Student: What are the two sequences?

Tutor: The target is a DUF2267 domain-containing protein: MRFPRFVEAVSRRSELPTDLAATLSRAVLQTLADRVTGGEAGDLAAQLPDELSGYLTAPAAEPATGGAVDFVHRVADRAAVDPAVAELGTRAVLATLRAAVTVDEFHDLVAQLPKGFDAMVDPIPRPPYGAP

The starting design is a 93-residue minibinder: MSSEEEELIKLYARRFLEKVAERLGVSEEDALRDLESVAREMAEKVRELRRRYGMSFRFAVKIAMYIEAYKRGVSLSKEIEEIVREVDEELSQ

Predicted complex (target, then binder):
């Protein structure tokens, strides 16, 4: 998936303007890089646009261990937005990642996330009539 | 920002607080006690969002309502999303 299409999907899912959706996409991926180990970061990066994959190829020396609230606040700080906007952006980016990467790679990503992120990942099974 | 827009933001704030009271079991009297301060805060946030991001008035007000919900310790639950959608639809016509 190319960067403009990734950002468009984030903007559509969050209803946020495209410029803000791009900023939040970078902020969320930078914050994910704090938590994901090198092998899993590399696998995820391989399926993302080049503009975004760079954030995952140099993860922190020590993975972050804070909870979902801490994650959202780190996104808010990086993007210079209110935490409510960061939560909207985080939900939209995770949903876009779910669509952009393989089921196995998304599952491995979610396993690295703190408890409470289940509510930010689409918790509803795909119904036959509502699924794209 | 026009005085018409400021009055409309106060209407958004009032309807938002009334629906919060109804759906979340909060006293209407307690919810509306903050109406003037909530309206002022929302107006300030709407100005900021329009200046920084070029948001339309309608969308900036929607985001300002989400920000108010978040301050009240309510994550962006389905109930808050429905309240914000309902107020947006009622007052955008």
């Amino acid at each position: 998936m190319r960067f403009p299409r990734f950002v468009e999907a984030v903007s559509r899912r969050s209803e946020l303007p495209t410029d803000l959706a791009a900023t939040l996409s970078r902020a969320v991926l930078q914050t994910l890089a704090d938590r994901v180990t090198g092998g899993e970061a590399g696998d995820l990066a391989a399926q993302l646009p080049d503009e975004l994959s760079g954030y995952l190829t140099a993860p922190a020396a020590e993975p972050a261990t804070g909870g979902a609230v801490d994650f959202v606040h780190r996104v808010a700080d990086r993007a210079a937005v209110d935490p409510a906007v960061a939560e909207l952006g985080t939900r939209a980016v995770l949903a876009t990642l779910r669509a952009a990467v393989t089921v196995d790679e998304f599952h491995d990503l979610v396993a690295q996330l703190p408890k409470g992120f289940d509510a930010m990942v689409d918790p509803i099974p795909r119904p036959p009539y509502g699924a794209p | 920002m026009s005085s018409e827009e400021e009055e409309l933001i106060k209407l958004y704030a009032r309807r938002f607080l009334e629906k919060v009271a109804e759906r979340l079991g909060v006293s209407e009297e307690d919810a509306l006690r903050d109406l003037e301060s909530v309206a002022r805060e929302m107006a300030e946030k709407v100005r900021e969002l329009r200046r920084r991001y070029g948001m339309s008035f309608r969308f900036a007000v929607k985001i300002a309502m989400y920000i108010e919900a978040y301050k009240r310790g309510v994550s962006l639950s389905k109930e808050i999303e429905e309240i914000v959608r309902e107020v947006d639809e009622e007052l955008s016509q």

Student: Where do they meet?

Tutor: Binder helices 2 and 3 and nearby loops cover the target's hydrophobic Leu16, Pro17, Leu20, Pro83, Ala84 and Leu88, alongside its acidic Glu15, Asp82 and Glu87. All structures here are computed, and binding changes reflect a model's rating of each interface rather than measurements.

Student: What does Tyr53Leu/Lys62His/Ser75Phe do? Tyr53 rests on target Leu20, Lys62 pairs with target Glu15, and Ser75 hydrogen-bonds to target Glu87.

Tutor: Computed binding goes down sharply, and the model cannot place the binder reliably. Histidine is mostly uncharged and phenylalanine lacks a hydroxyl, so both polar links may be lost.

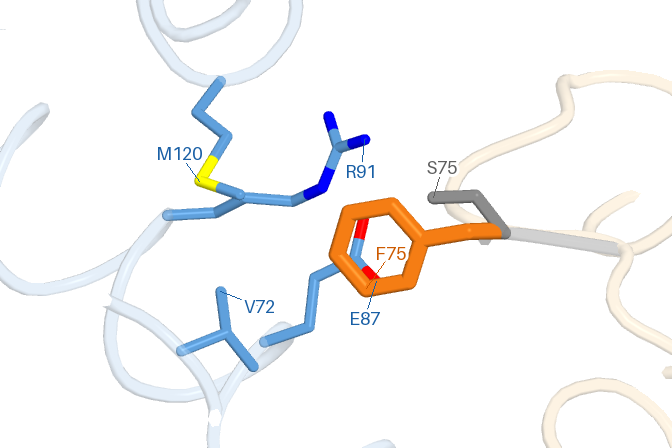
Ser75Phe, overlaid on the earlier pose near target Glu87 and Arg91, with the old side chain gray, the new orange and target residues blue. These views use one predicted model apiece and draw its polar contacts as dashes; the text goes by what most predictions agree on, which may be fewer bonds.

Student: And Tyr53Phe/Leu76Ile/Arg85Ile? Loop residue Leu76 touches target Glu87 and Leu88, while Arg85 has no regular partner.

Tutor: This variant is expected to be a much stronger binder and becomes the current lead. Phe53 keeps target Leu20. Ile76 adds target Ala84, and its backbone hydrogen-bonds to target Glu87 and Arg91. Branching near the backbone may settle the loop, though no replacement is tested alone.

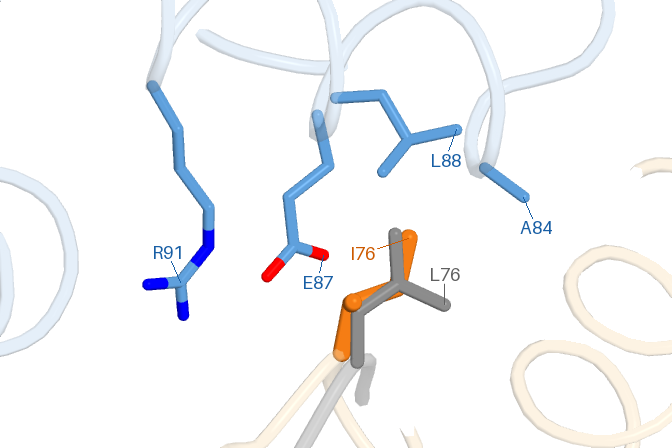
Leu76Ile beside target Ala84, Glu87, Leu88 and Arg91.

Student: What about Lys10Glu/Phe59Gly? Lys10 has no lasting target contact, and Phe59 lies against target Glu15 and Leu16.

Tutor: It comes out ahead in the prediction, so both carry forward. Neither new residue engages the target, but binder Ile63 now meets target Leu16, and binder Glu81 pairs with target Arg91. Removing the ring may allow a closer fit.

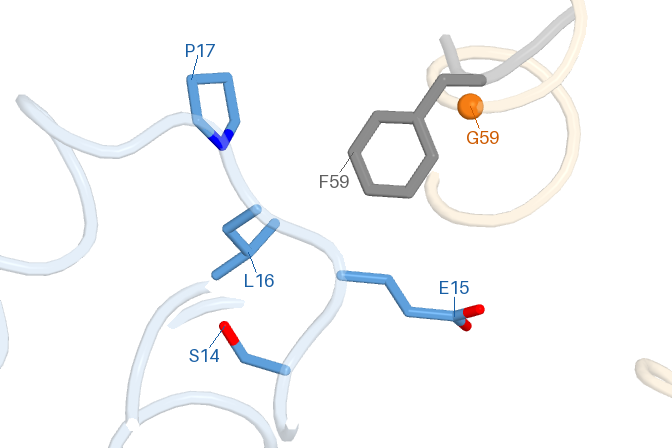
Phe59Gly near target Glu15, Leu16 and Pro17.

Student: Lys45 pairs with target Asp82, which Ile67 also touches. How does Lys45Tyr/Lys62Val/Ile63Val/Ile67Glu fare?

Tutor: The predicted effect is strongly negative, with no dependable pose. Both lysine salt bridges become impossible, and Glu67 would probably repel target Asp82.

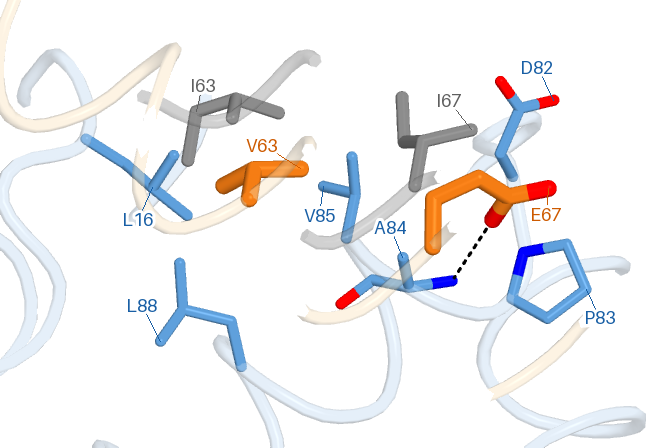
Ile63Val and Ile67Glu near target Leu16, Asp82 and Ala84.

Student: Phe53Trp/Ile63Met/Ile67Arg/Ile76Leu changes residues touching target Leu20, Leu16, Asp82 and Leu88, respectively. What happens?

Tutor: It falls far behind in the prediction, and its placement is uncertain. Arginine could complement target Asp82, but the larger side chains may crowd the interface.

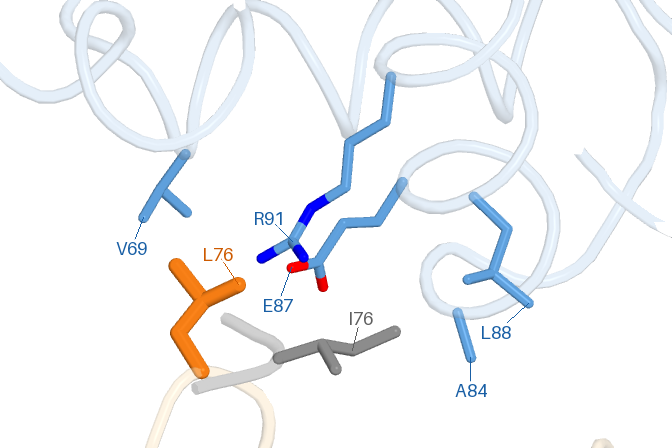
Ile76Leu near target Glu87, Leu88 and Arg91.

Student: And Phe53Tyr/Tyr66His/Tyr70Phe/Glu81Lys? Tyr66 covers target Leu88, while Tyr70 contacts target Pro83 and Ala84 and hydrogen-bonds to target Glu87.

Tutor: Computed binding drops steeply. Tyr53 and His66 keep their partners, but Phe70 loses target Glu87, and Lys81 puts positive charge near target Arg91. The missing hydrogen bond and the repulsion are plausible causes.

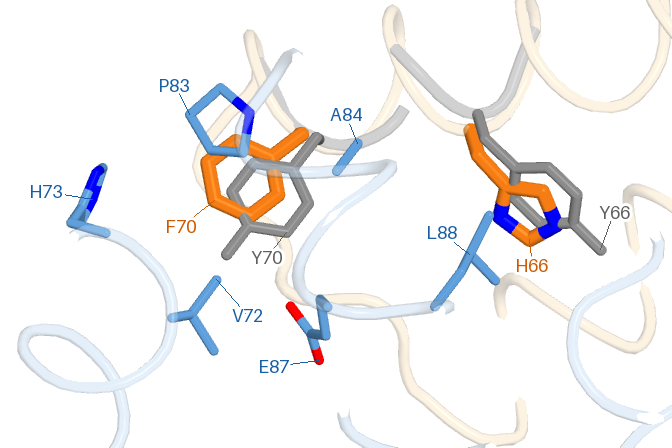
Tyr70Phe and Tyr66His near target Pro83, Glu87 and Leu88.

Student: Loop residue Met55 sits on target Pro17. What comes of Met55Val/Tyr66Trp?

Tutor: It is predicted to weaken binding greatly. Both positions keep their partners, but the binder shifts: Arg52 and Phe53 gain contacts along target residues 79–81, while Ile76 loses target Glu87. Tryptophan's bulk or valine's shorter reach may unseat it.

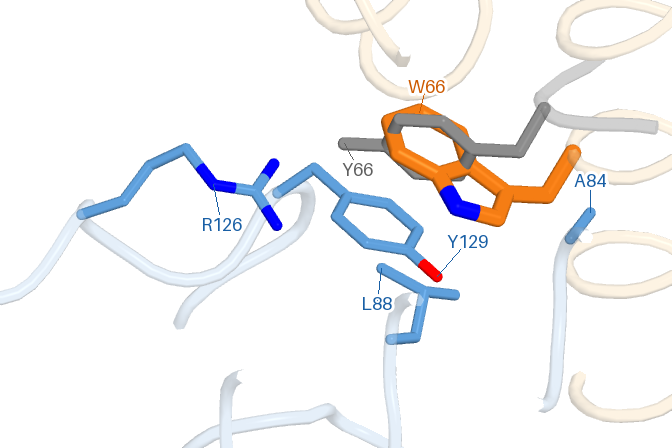
Tyr66Trp near target Ala84 and Leu88.

Student: What about Phe53Arg/Ile67Ser, at the contacts with target Leu20 and Asp82?

Tutor: That is expected to be a far weaker binder, with no trustworthy pose. Both replacements trade hydrophobic side chains for polar ones, probably sacrificing packing.

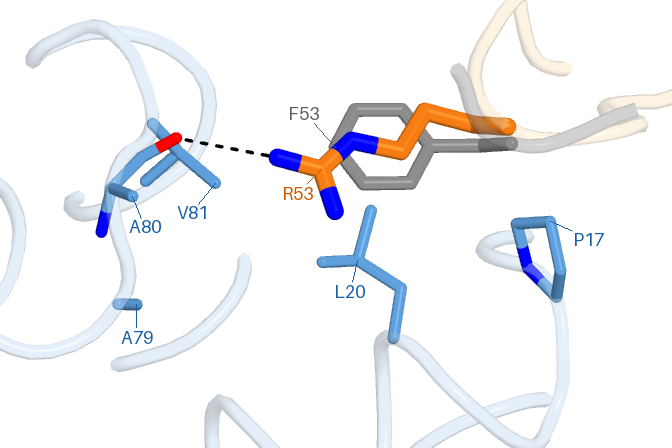
Phe53Arg near target Pro17, Leu20 and Val81.

Student: Lys78, on helix 4, grazes target Ile124. And Lys45Ala/Lys62Arg/Ile67Val/Lys78Trp?

Tutor: The predicted effect is heavily negative, and the binder's position is unresolved. Ala45 cannot pair with target Asp82 and Val67 offers less surface, so that region may lose support.

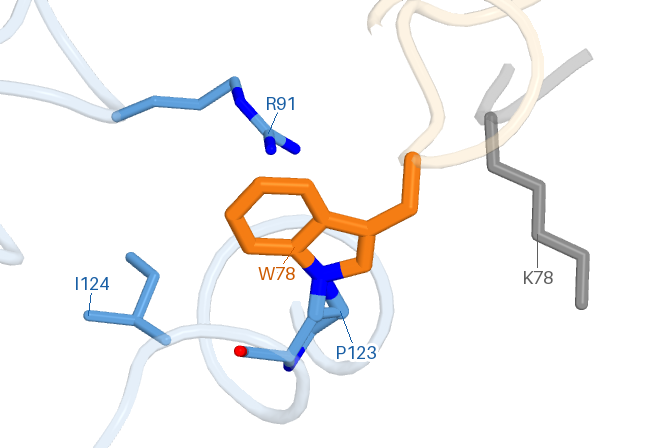
Lys78Trp near target Arg91, Pro123 and Ile124.

Student: Binder Glu82 has no consistent target partner. How does Phe53Leu/Ile76Ala/Glu81Trp/Glu82Asp do?

Tutor: It comes out far behind in the prediction, without a reliable pose. Shrinking binder positions 53 and 76 plausibly thins the packing on target Leu20 and Leu88.

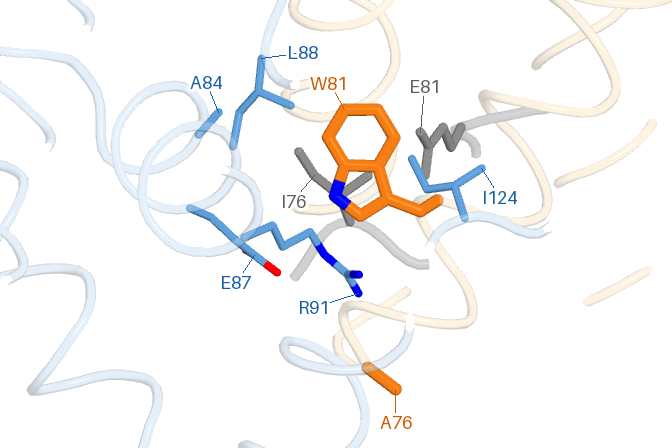
Glu81Trp and Ile76Ala near target Glu87, Leu88 and Arg91.

Student: Arg52 hydrogen-bonds to the backbone of target Ala80. What does Arg52Tyr/Ile63Leu/Glu82Arg do?

Tutor: Computed binding goes down a long way, and no clear pose emerges. Tyrosine may miss that bond, or leucine may fit target Leu16 differently.

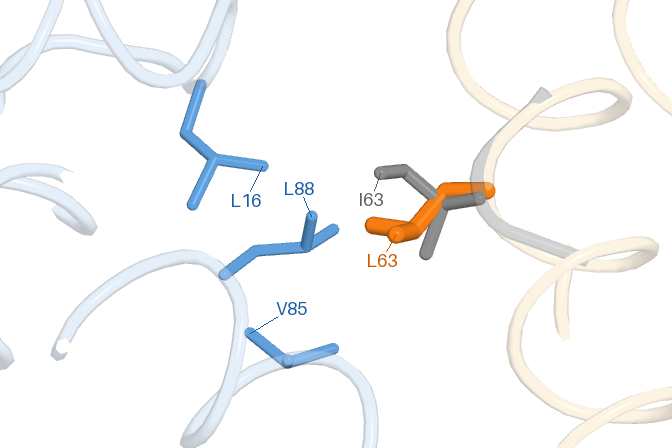
Ile63Leu near target Leu16, Val85 and Leu88.

Student: And Lys45Arg/Arg52Glu, at the links to target Asp82 and Ala80?

Tutor: It is predicted to weaken binding severely, leaving the placement unclear. Arg45 keeps its charge, so Glu52 is the likelier cause: glutamate cannot donate a hydrogen bond to a backbone carbonyl. Arginine's different shape could also matter.

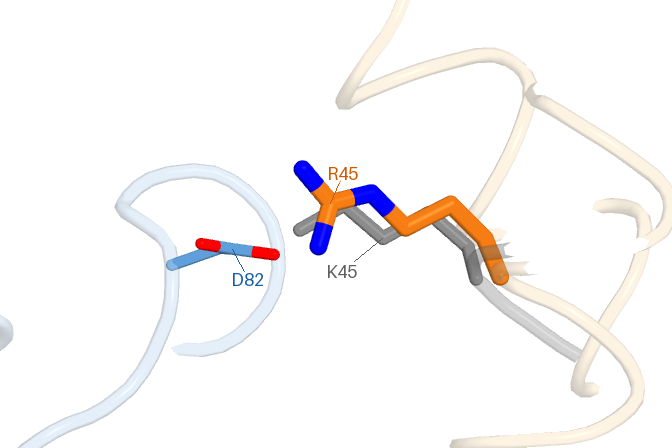
Lys45Arg beside target Asp82.

Student: Ser75 now only brushes target Glu87. What about Arg52Val/Lys62Arg/Ser75Asp/Glu82Asp?

Tutor: The predicted effect is large and negative. Arg62 preserves the salt bridge with target Glu15, but Val52 and Asp75 make no lasting contact, and binder Val74 leaves target Val69. Losing the bond to target Ala80 again seems a likely contributor.

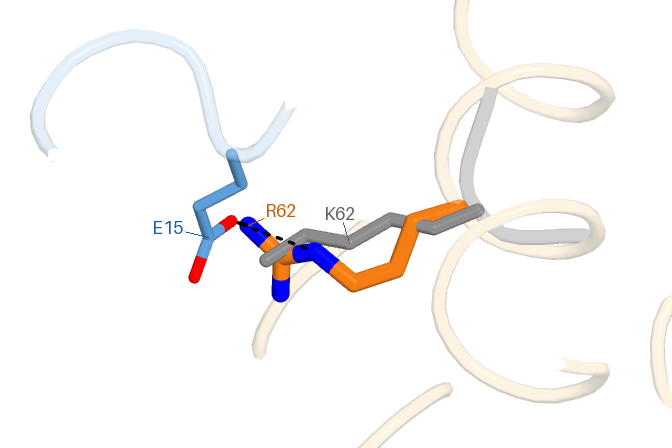
Lys62Arg beside target Glu15.

Student: And Ile76Thr/Lys78Phe/Glu82Asp, changing the residues at target Leu88 and Ile124?

Tutor: It is expected to be a weaker binder. Thr76 hydrogen-bonds to target Glu87 and Arg91, and Phe78 reaches target Arg126, but the contacts with target Leu88 and Val69 disappear. The new interactions may not repay the lost hydrophobic packing.

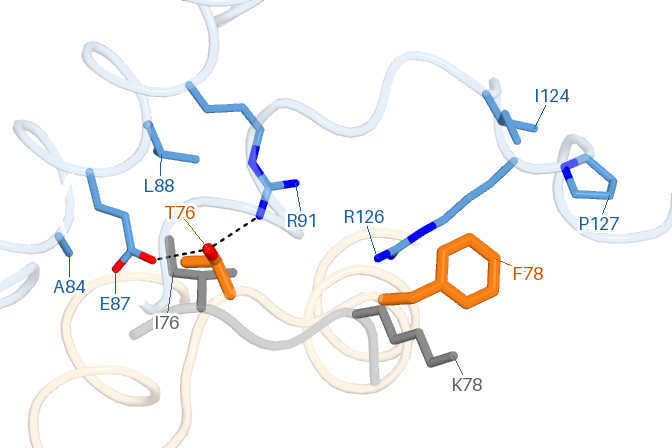
Ile76Thr and Lys78Phe near target Glu87, Leu88, Arg91 and Arg126.

Student: Ser37 has no regular target partner, Tyr70 bonds to target Glu87, and Val74 touches target Val69. How does Ser37Glu/Tyr70Trp/Val74Leu/Glu81Ala fare?

Tutor: It is predicted to strengthen binding and becomes the current lead. Trp70 keeps tyrosine's contacts, including the hydrogen bond, and extends to target Val69 and Val72. Leu74 loses contact and binder Ala81 gives up the salt bridge, while Lys78 meets target Pro125. The broader ring probably helps, though its share isn't isolated.

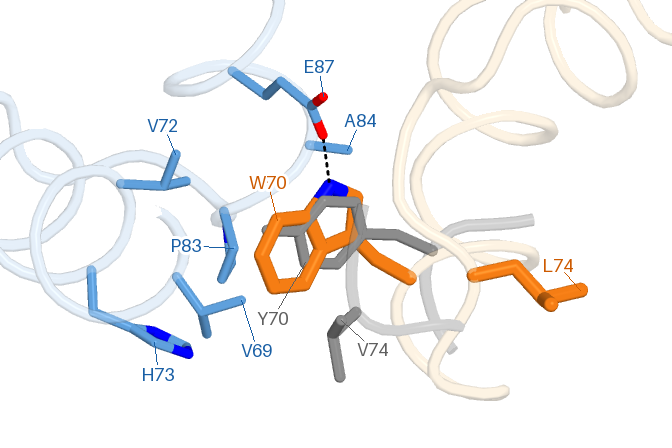
Tyr70Trp and Val74Leu near target Val69, Val72, Pro83 and Glu87.

Student: Glu89 has no stable target contact. What of Phe53Trp/Ile67Met/Lys78Leu/Glu89Gln, which also alters the contacts with target Leu20, Asp82 and Pro125?

Tutor: Computed binding falls sharply. Trp53 keeps target Leu20, Met67 adds target Ala84, and Leu78 moves to target Pro123. However, the binder shifts, pulling Ile63 off target Leu16 and Tyr66 off target Leu88. Extra bulk may prevent close seating.

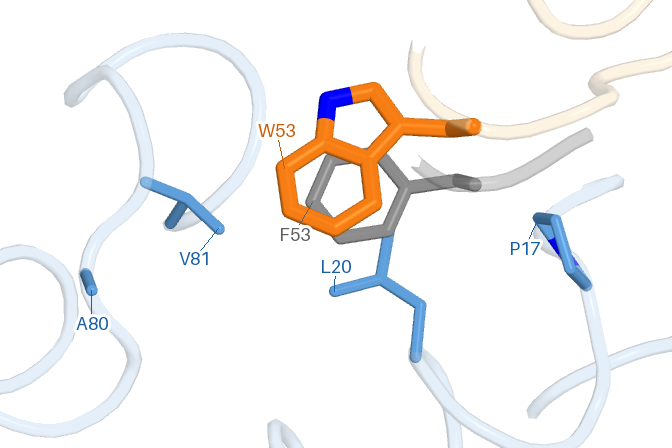
Phe53Trp near target Pro17, Leu20 and Val81.

Student: And Glu6Arg/Leu35Ala/Trp70Arg? Of these, only Trp70 consistently touches the target, spanning its Val69, Val72, Pro83, Ala84 and Glu87.

Tutor: It comes out behind in the prediction. Arg70 forms a salt bridge with target Glu87 but loses both valines, suggesting that charge cannot replace the ring's coverage. Leu35Ala might also loosen the binder's fold.

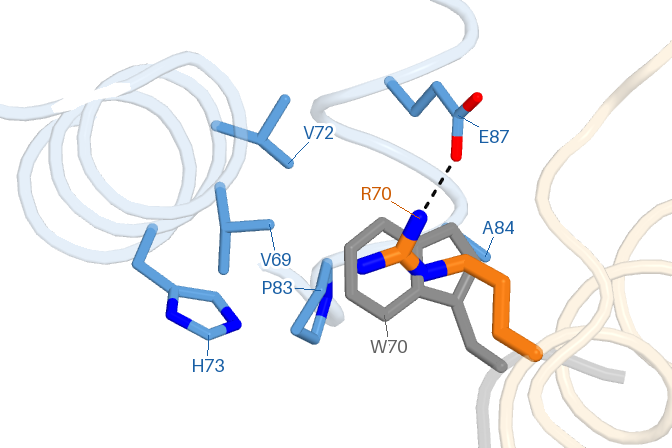
Trp70Arg near target Val69, Val72 and Glu87.

Student: Which design is best overall?

Tutor: The one combining Lys10Glu/Ser37Glu/Tyr53Phe/Phe59Gly/Tyr70Trp/Val74Leu/Leu76Ile/Glu81Ala/Arg85Ile. It has a confidently modelled interface and is expected to bind far more strongly than the start: MSSEEEELIELYARRFLEKVAERLGVSEEDALRDLEEVAREMAEKVRELRRRFGMSFRGAVKIAMYIEAWKRGLSISKEIAEIVIEVDEELSQ

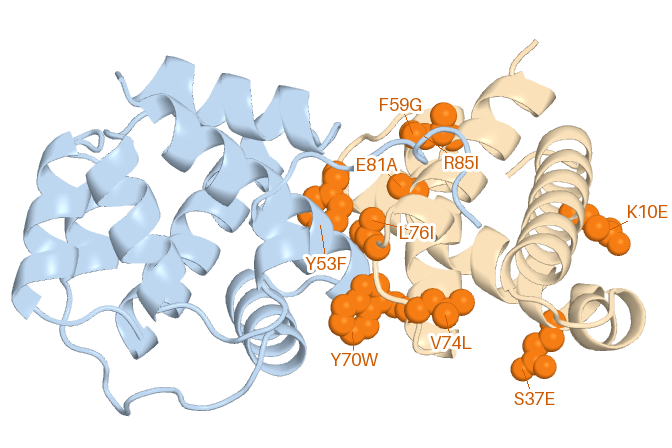
The final complex, with the target pale blue, the binder pale orange and side chains that differ from the start as orange spheres.

Student: So what does this target want from a binder?

Tutor: The predictions favor closely fitted hydrophobic contacts: binder Phe53 on target Leu20, Met55 on target Pro17, Ile63 on target Leu16, Tyr66 and Ile76 on target Leu88, and Ile67 against target Asp82. At binder position 70 they favor a broad ring that also donates a hydrogen bond to target Glu87.

They also favor binder lysines 45 and 62 facing target Asp82 and Glu15, Arg52 bonding to target Ala80's backbone, and the backbone of Ile76 bonding to target Glu87 and Arg91. The binder can do without a ring at 59 or an acid at 81.

Replacements always come in groups here, so individual lessons remain inferences. Still, the predictions argue against losing Arg52 or the lysine charges, placing tryptophan at binder 53 or 66, making binder 67 or 76 polar, and adding positive charge beside target Arg91.